Biochemist: Our starting design is a 66-residue minibinder against a beta-hydroxyacyl-ACP dehydratase from Dysosmobacter sp.

The target, possibly a single domain of the enzyme, reads: MLLIDEVNELIPGQRITATFWVDPAREIFKGHCPGAPVLPGVYTMEATAQATDLVLMTKPAYADKVPLFLGINNVKFRKKILPGDTLEIHAELLSERAKKAIATCKCAVYTAGDLAAETGVTIAMR

The starting design reads: SEEKKEEKIEKIAFILQLLLAIELLDGLQEVIKKHLSDPEIAELVSEIFDKKKKRYKKMIKELMSQ

In silico complex, binder last:
Amino acid sequence: MLLIDEVNELIPGQRITATFWVDPAREIFKGHCPGAPVLPGVYTMEATAQATDLVLMTKPAYADKVPLFLGINNVKFRKKILPGDTLEIHAELLSERAKKAIATCKCAVYTAGDLAAETGVTIAMR
Amino acid sequence: SEEKKEEKIEKIAFILQLLLAIELLDGLQEVIKKHLSDPEIAELVSEIFDKKKKRYKKMIKELMSQ
């Protein structure tokens, strides 16, 4: 399920700025939203993983590699994300274990200029 | 044996990962075509993704023939 709507900047293998519009019409909000509808954090994390994949897949050293998701760490949700919000997603290569082709990106998610989430995404390039 | 069962499960999981990666590359390629203003970077990424999709499809074919 593709979440990224725009790629505002991409420096291959280094960093990305992307946009995820939390469209109220998305299937995640259809049929059932008791109380206050909030974007489940798993979708925010999936969006950061998609941004991370773009950073790593465009790195020349990984041209013939396949991204395998290993994990997300240090997750902090700082602000509720609501239908209609626009997320600015930043992912930047933080570290690599070059012999094992394991890389970690630091990710930050903003809405309306406020930091809404932070995480580290670790991918094995197989 | 138990190791052979583990190898089959890992192979099936890897094939599923390759299929999902191809779907993601298709979607991201469309986003980049429409929404990345640097034509040189957009062309580079498109070429990378085309090559990766070809590679992934070849890997799936090889794994399924084992």

How does it sit?

Structural biologist: All the structures and binding changes here are a model's predictions, not measurements. The binder lays two helices on the target. From the first, Leu28 rests against target Leu2, Ile4 and Leu54, while Val31, Ile32 and His35 follow a target strand around Glu6. From the second, Phe49 meets Leu54 and Met57 on a target helix, and Lys52, Arg55 and Tyr56 reach the target loop spanning Tyr62 to Val66.

Biochemist: Call the best design so far the template. What happens with L18Y, E40K, I48H and K52M together?

Structural biologist: Predicted binding is reduced. In the template, Leu18 touches target Val66, Ile48 touches target Thr58, and Lys52 hydrogen-bonds to the target loop; Glu40 has no steady partner. The mutant cannot be placed reliably, and no single mutation can take the blame.

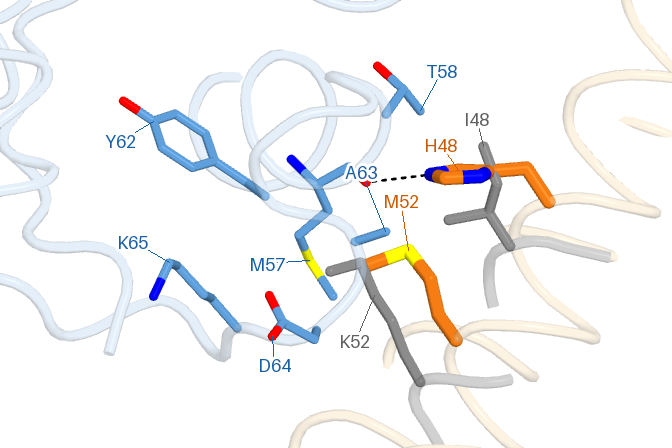
K52M and I48H near target Met57, Thr58 and Tyr62 to Lys65, with old side chains gray, new ones orange and target residues blue. These views use one predicted model apiece and draw its polar contacts as dashes; a bond that most other predictions lack is treated as absent in the text.

Biochemist: What about A21H, in the first helix?

Structural biologist: Predicted binding is essentially unchanged. Ala21 makes no lasting contact, whereas histidine leans on target Pro67 and hydrogen-bonds to its backbone. The added contact brings no clear benefit, so alanine stays.

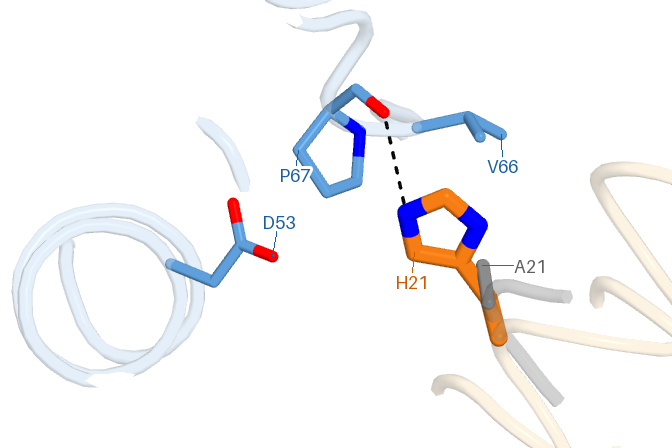
A21H with target Asp53, Val66 and Pro67.

Biochemist: And R55E, in the second?

Structural biologist: That reduces predicted binding. Arg55 lies against target Asp64, and the mutant has no dependable placement. Glutamate would bring like charges together, so repulsion is a plausible cause.

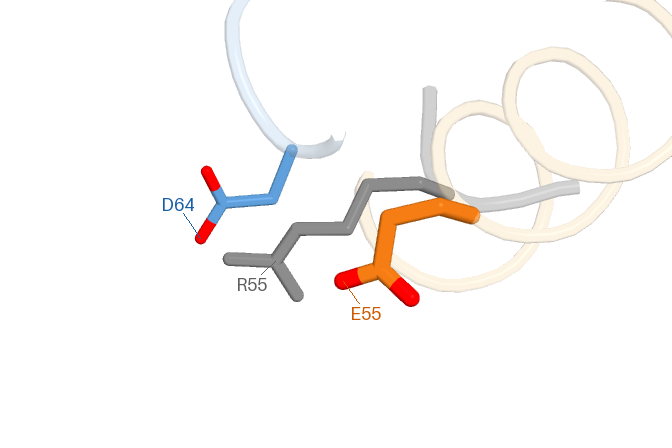
R55E beside target Asp64.

Biochemist: How does K52W fare?

Structural biologist: Predicted binding is reduced. Lys52 lies along target Met57 and hydrogen-bonds to the backbone of target Tyr62, Ala63 and Lys65. A rigid, bulky tryptophan probably cannot reproduce that arrangement, though its own position is uncertain.

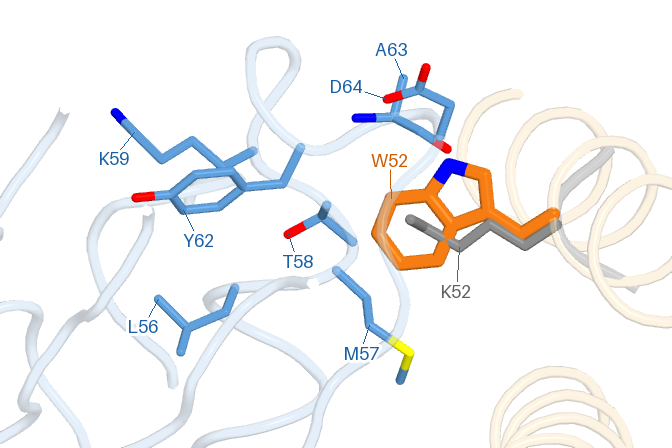
K52W laid onto the template's pose, with target Leu56 to Lys59 and Tyr62 to Asp64.

Biochemist: And K52L?

Structural biologist: It also reduces predicted binding, with no convincing complex. Leucine is much smaller than tryptophan, so bulk alone seems an insufficient explanation. Its side chain cannot donate hydrogen bonds to the target loop.

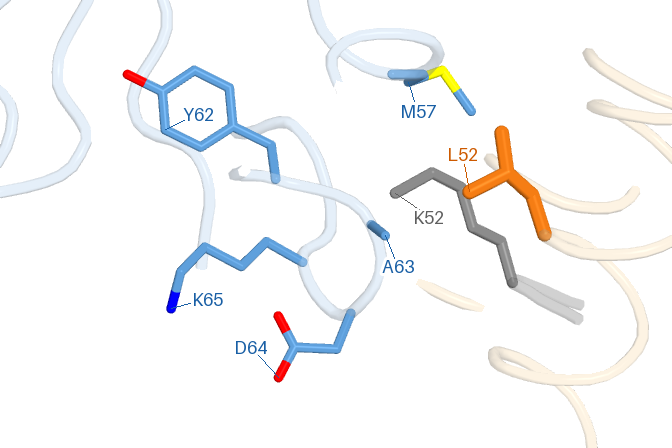
K52L with target Met57 and Tyr62 to Lys65.

Biochemist: What does K52M do alone?

Structural biologist: Again predicted binding is reduced, and the placement is unresolved. Methionine is long and flexible like lysine but lacks the amino group, suggesting that this template depends on its bonds to the target loop.

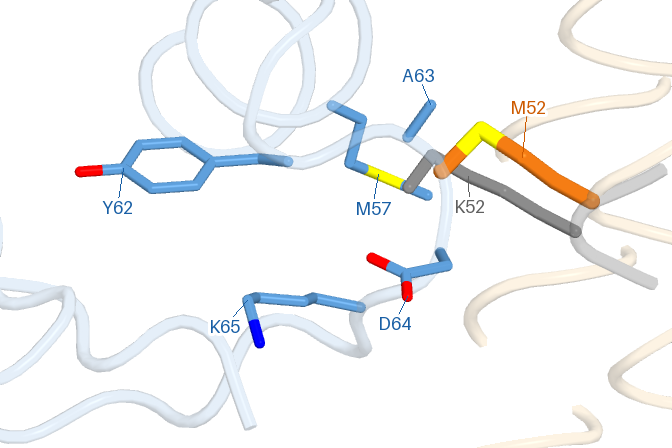
K52M with target Met57 and Tyr62 to Lys65.

Biochemist: Back in the first helix, what about L24F?

Structural biologist: Predicted binding stays about the same. Leu24 touches target Gln50, but the mutant's position is too uncertain to say what the ring does. Leucine is retained.

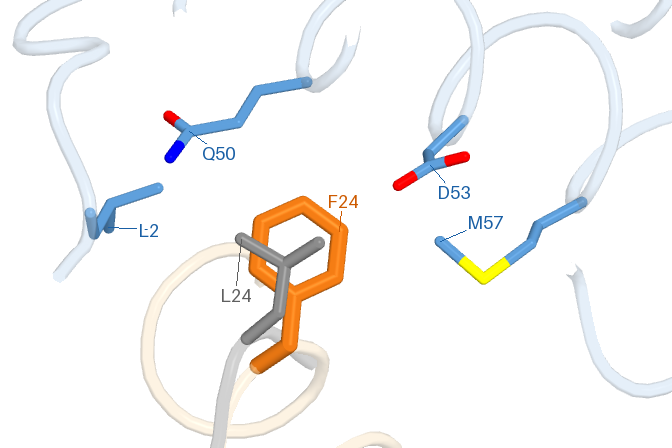
L24F among target Leu2, Gln50, Asp53 and Met57.

Biochemist: What comes of K52E?

Structural biologist: Reduced predicted binding, without a trustworthy complex. Backbone carbonyl oxygens welcome a donor such as lysine; glutamate offers the target loop only acceptors and negative charge, probably unwelcome near target Asp64 too.

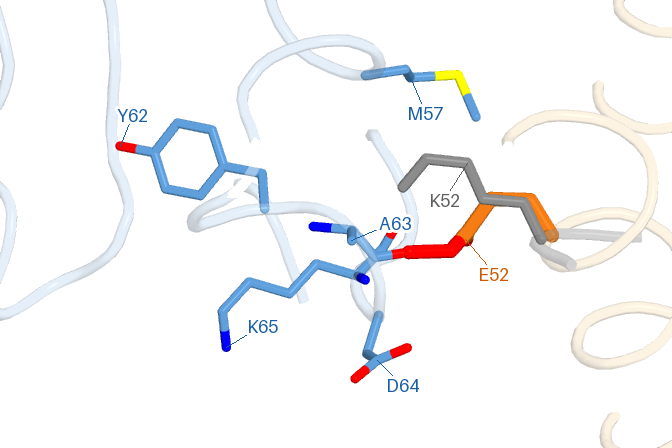
K52E with target Met57 and Tyr62 to Lys65.

Biochemist: And E10K?

Structural biologist: It leaves predicted binding roughly unchanged and is not kept. Glu10, early in the first helix, has no consistent target partner, which may be why reversing its charge matters little. The mutant's contacts are uncertain.

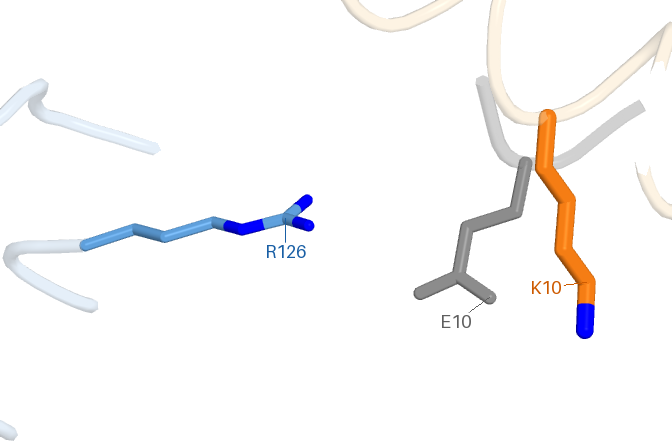
E10K with target Arg126.

Biochemist: How about L28F?

Structural biologist: Predicted binding is improved, and this becomes the template. The ring keeps leucine's contacts with target Leu2 and Leu54, gives up Ile4, and reaches Gln50 and Met57 on the target helix. It probably fills this largely nonpolar patch better. Elsewhere, binder Leu36 picks up target Val7 and Glu9, binder Val45 meets target Leu10, and binder Leu24 leaves target Gln50.

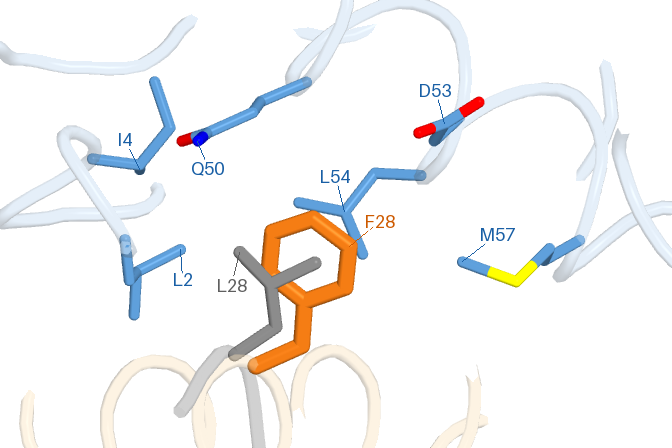
L28F among target Leu2, Ile4, Gln50, Asp53, Leu54 and Met57.

Biochemist: What do Q17E, F28Y, F49Y and R55G do to that template?

Structural biologist: They greatly reduce predicted binding, leaving no reliable arrangement. In the template, Gln17 hydrogen-bonds to target Pro67's backbone, both phenylalanines touch target Leu54 and Met57, and Arg55 meets target Asp64. Burying tyrosine hydroxyls could be costly, and glycine could loosen the helix, but these effects cannot be separated.

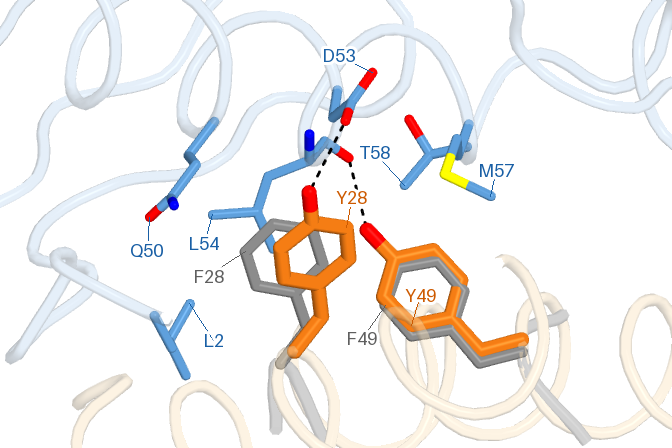
F28Y and F49Y with target Leu2, Gln50, Asp53, Leu54, Met57 and Thr58.

Biochemist: And F28E by itself?

Structural biologist: Predicted binding is sharply reduced, and the mutant finds no clear seat. The likely cause is trading a nonpolar ring for a charge among target Leu2, Leu54 and Met57.

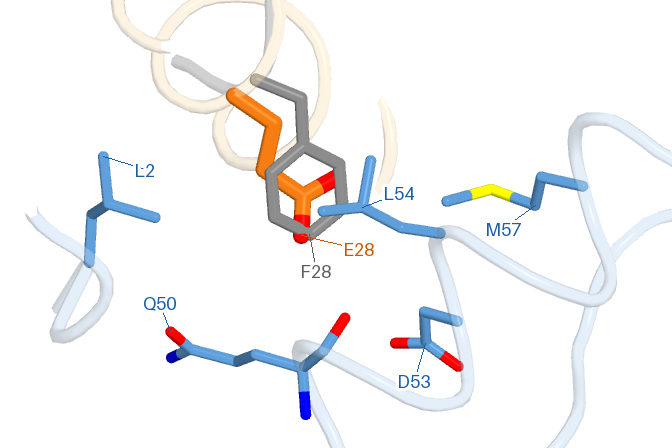
F28E among target Leu2, Gln50, Asp53, Leu54 and Met57.

Biochemist: What about L44Q, in the second helix?

Structural biologist: There is no appreciable change in predicted binding. Either side chain only grazes target Pro12, so this edge appears to tolerate polarity. Binder Leu24 and Val31 gain contact with target Gln50 and Asp5, respectively, but the template stays.

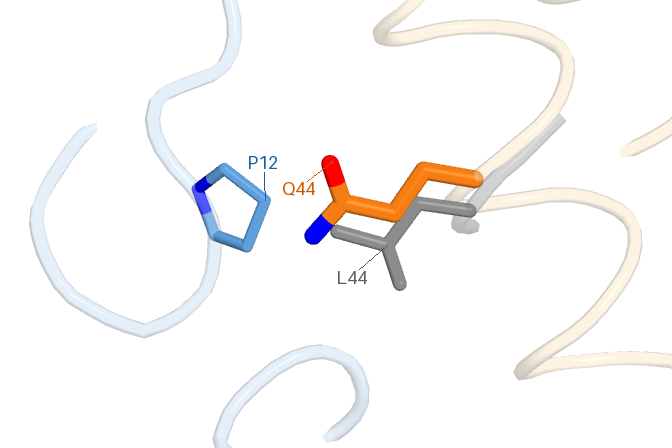
L44Q beside target Pro12.

Biochemist: And H35T?

Structural biologist: Predicted binding is greatly improved, giving a new template. At the end of the first helix, His35 rests on target Glu6. Threonine preserves that contact and adds a hydrogen bond to target Val7's backbone. Its short side chain seems to hold a hydroxyl at a suitable distance from the strand.

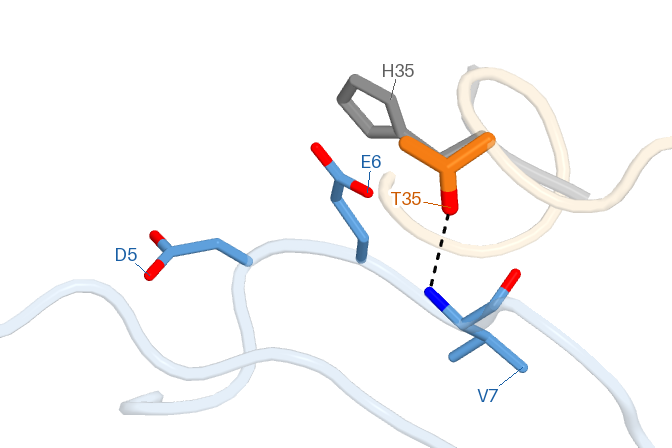
H35T along target Asp5, Glu6 and Val7.

Biochemist: How do I32V, L36I, L44P and F49Y fare together?

Structural biologist: Predicted binding is strongly reduced. The shortened Val32 now only brushes target Val7, Ile36 in the binder's loop loses target Glu9, and Pro44 has no steady contact. Tyr49 hydrogen-bonds to target Leu54's backbone and still touches Thr58, but loses phenylalanine's packing against Leu54 and Met57. Binder Phe28 also shifts from target Leu2, Gln50 and Asp53 toward Val7. Poorer packing and a proline-distorted helix could both contribute.

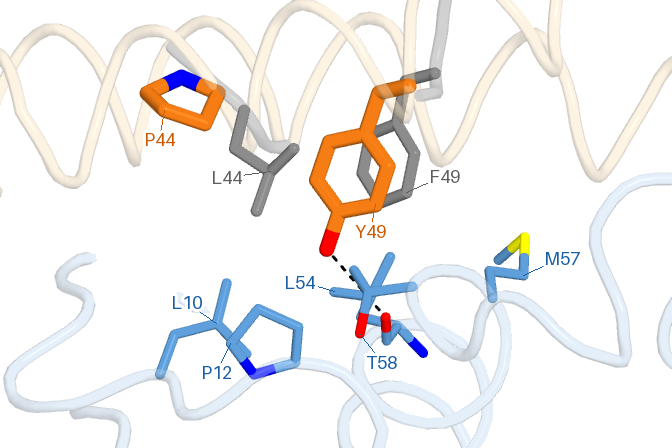
F49Y and L44P with target Leu10, Pro12, Leu54, Met57 and Thr58.

Biochemist: What does I41K do?

Structural biologist: Predicted binding is about unchanged. Early in the second helix, Ile41 packs against target Leu10 and Pro12; lysine instead hydrogen-bonds to Leu10's backbone. Binder Arg55 also loses its bond to target Ala63. The exchange looks even, and the template keeps isoleucine.

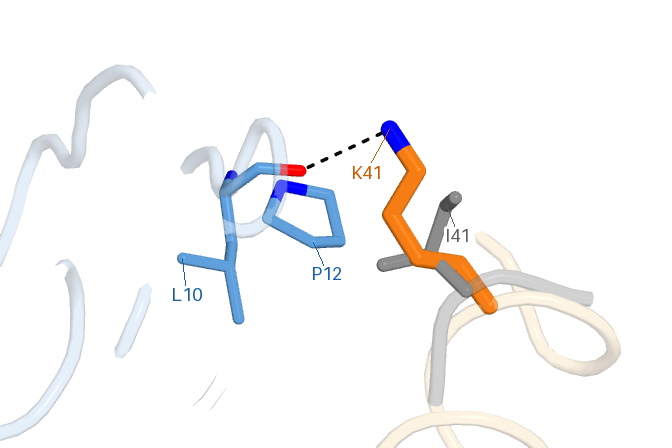
I41K beside target Leu10 and Pro12.

Biochemist: And F14I, L25A, V31A and R55K?

Structural biologist: This mutant's predicted binding is greatly reduced. In the template, Phe14 touches target Val66 and Arg126, Leu25 target Met57, Val31 target Glu6, and Arg55 target Ala63 and Asp64. Every replacement is smaller, so lost contact surface is plausible, but no credible complex emerges to show it.

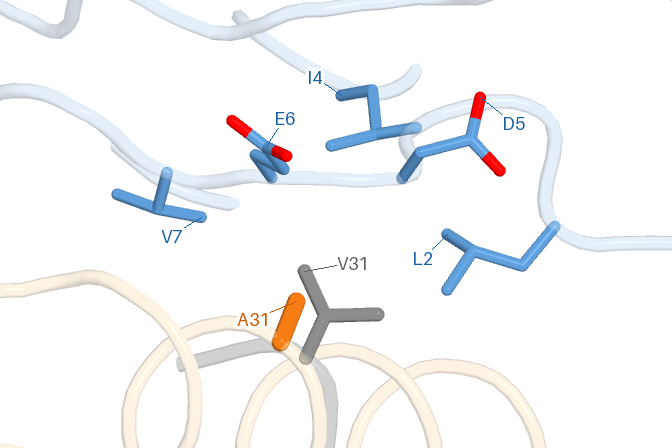
V31A with target Leu2 and Ile4 to Val7.

Biochemist: What happens with the reversal F28L?

Structural biologist: A large reduction in predicted binding. Leucine returns to target Leu2, Ile4 and Leu54, losing the ring's reach to Gln50, Asp53 and Met57. Binder Phe14 also leaves target Val66, and binder Arg55 loses its bond to target Ala63. The ring evidently matters even with Thr35 present.

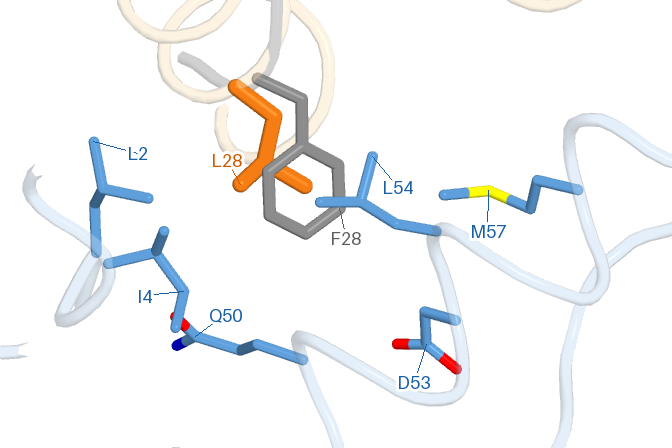
F28L among target Leu2, Ile4, Gln50, Asp53, Leu54 and Met57.

Biochemist: How about L25I, I41K, I48H and K52M?

Structural biologist: Predicted binding is improved, and the mutant becomes the template. Ile25 keeps leucine's contact with target Met57, and Lys41 trades packing for a bond to target Leu10's backbone. Where Ile48 only skims the surface, His48 hydrogen-bonds to target Met57's backbone and touches Thr58 and Ala63. Met52 stays against target Met57 and Ala63 without lysine's hydrogen bonds. Binder Phe14 and Val45 lose target Arg126 and Thr58, respectively.

No mutation earns the credit alone. K52M reduces predicted binding in the starting design, both singly and in a group containing I48H. Perhaps firmer anchoring elsewhere now makes the bonds from Lys52 dispensable.

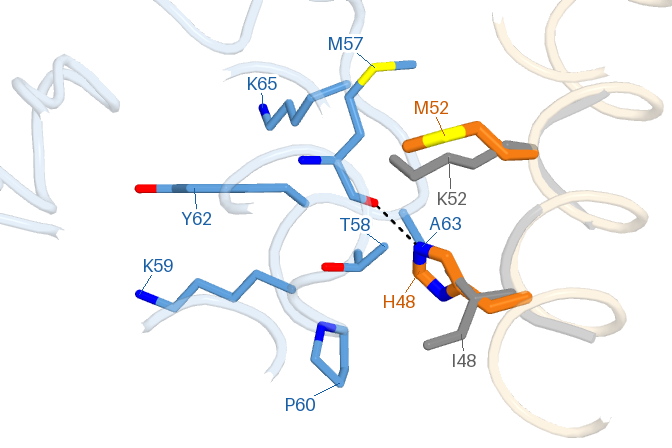
K52M and I48H with target Met57 to Pro60, Tyr62, Ala63 and Lys65.

Biochemist: Which design is best overall?

Structural biologist: That one, carrying L25I, L28F, H35T, I41K, I48H and K52M. Its predicted binding is greatly improved over the start, and its interface is modelled with confidence.

Its sequence is: SEEKKEEKIEKIAFILQLLLAIELIDGFQEVIKKTLSDPEKAELVSEHFDKMKKRYKKMIKELMSQ

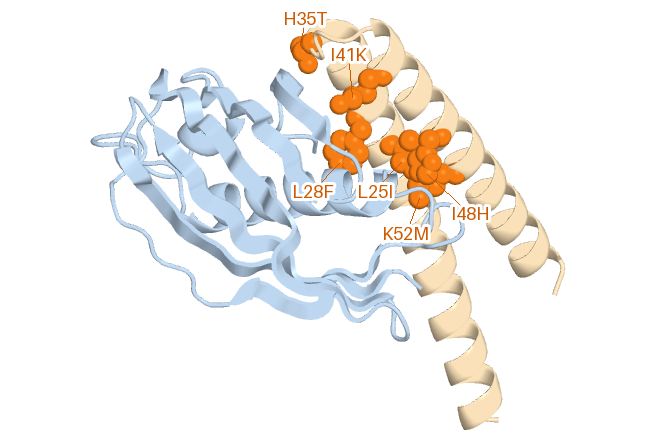
The final complex, with the target pale blue, the binder pale orange and side chains that differ from the start as orange spheres.

Biochemist: So what does this target want from a binder?

Structural biologist: The predictions most clearly favor phenylalanine at binder position 28, covering the patch around target Leu2 and Leu54, and threonine at 35, bonding to the target strand's backbone. Around them, the best design keeps nonpolar side chains at 25 and 49 against the target helix, at 31, 32, 36 and 45 along the strand, and at 14 and 18 on target Val66, although their individual contributions are not isolated.

At the target loop, the predictions favor backbone hydrogen bonds, supplied by binder Arg55 and Tyr56. Position 52 prefers lysine in the starting design, but accepts methionine in the later setting that includes His48. They disfavor acidic residues at binder positions 28, 52 and 55, and shrinking Phe28 to leucine. Less certainly, they argue against proline within the second helix, tyrosine at 28 or 49, and trimming several contact residues at once. An added hydrogen bond alone does not guarantee improved predicted binding.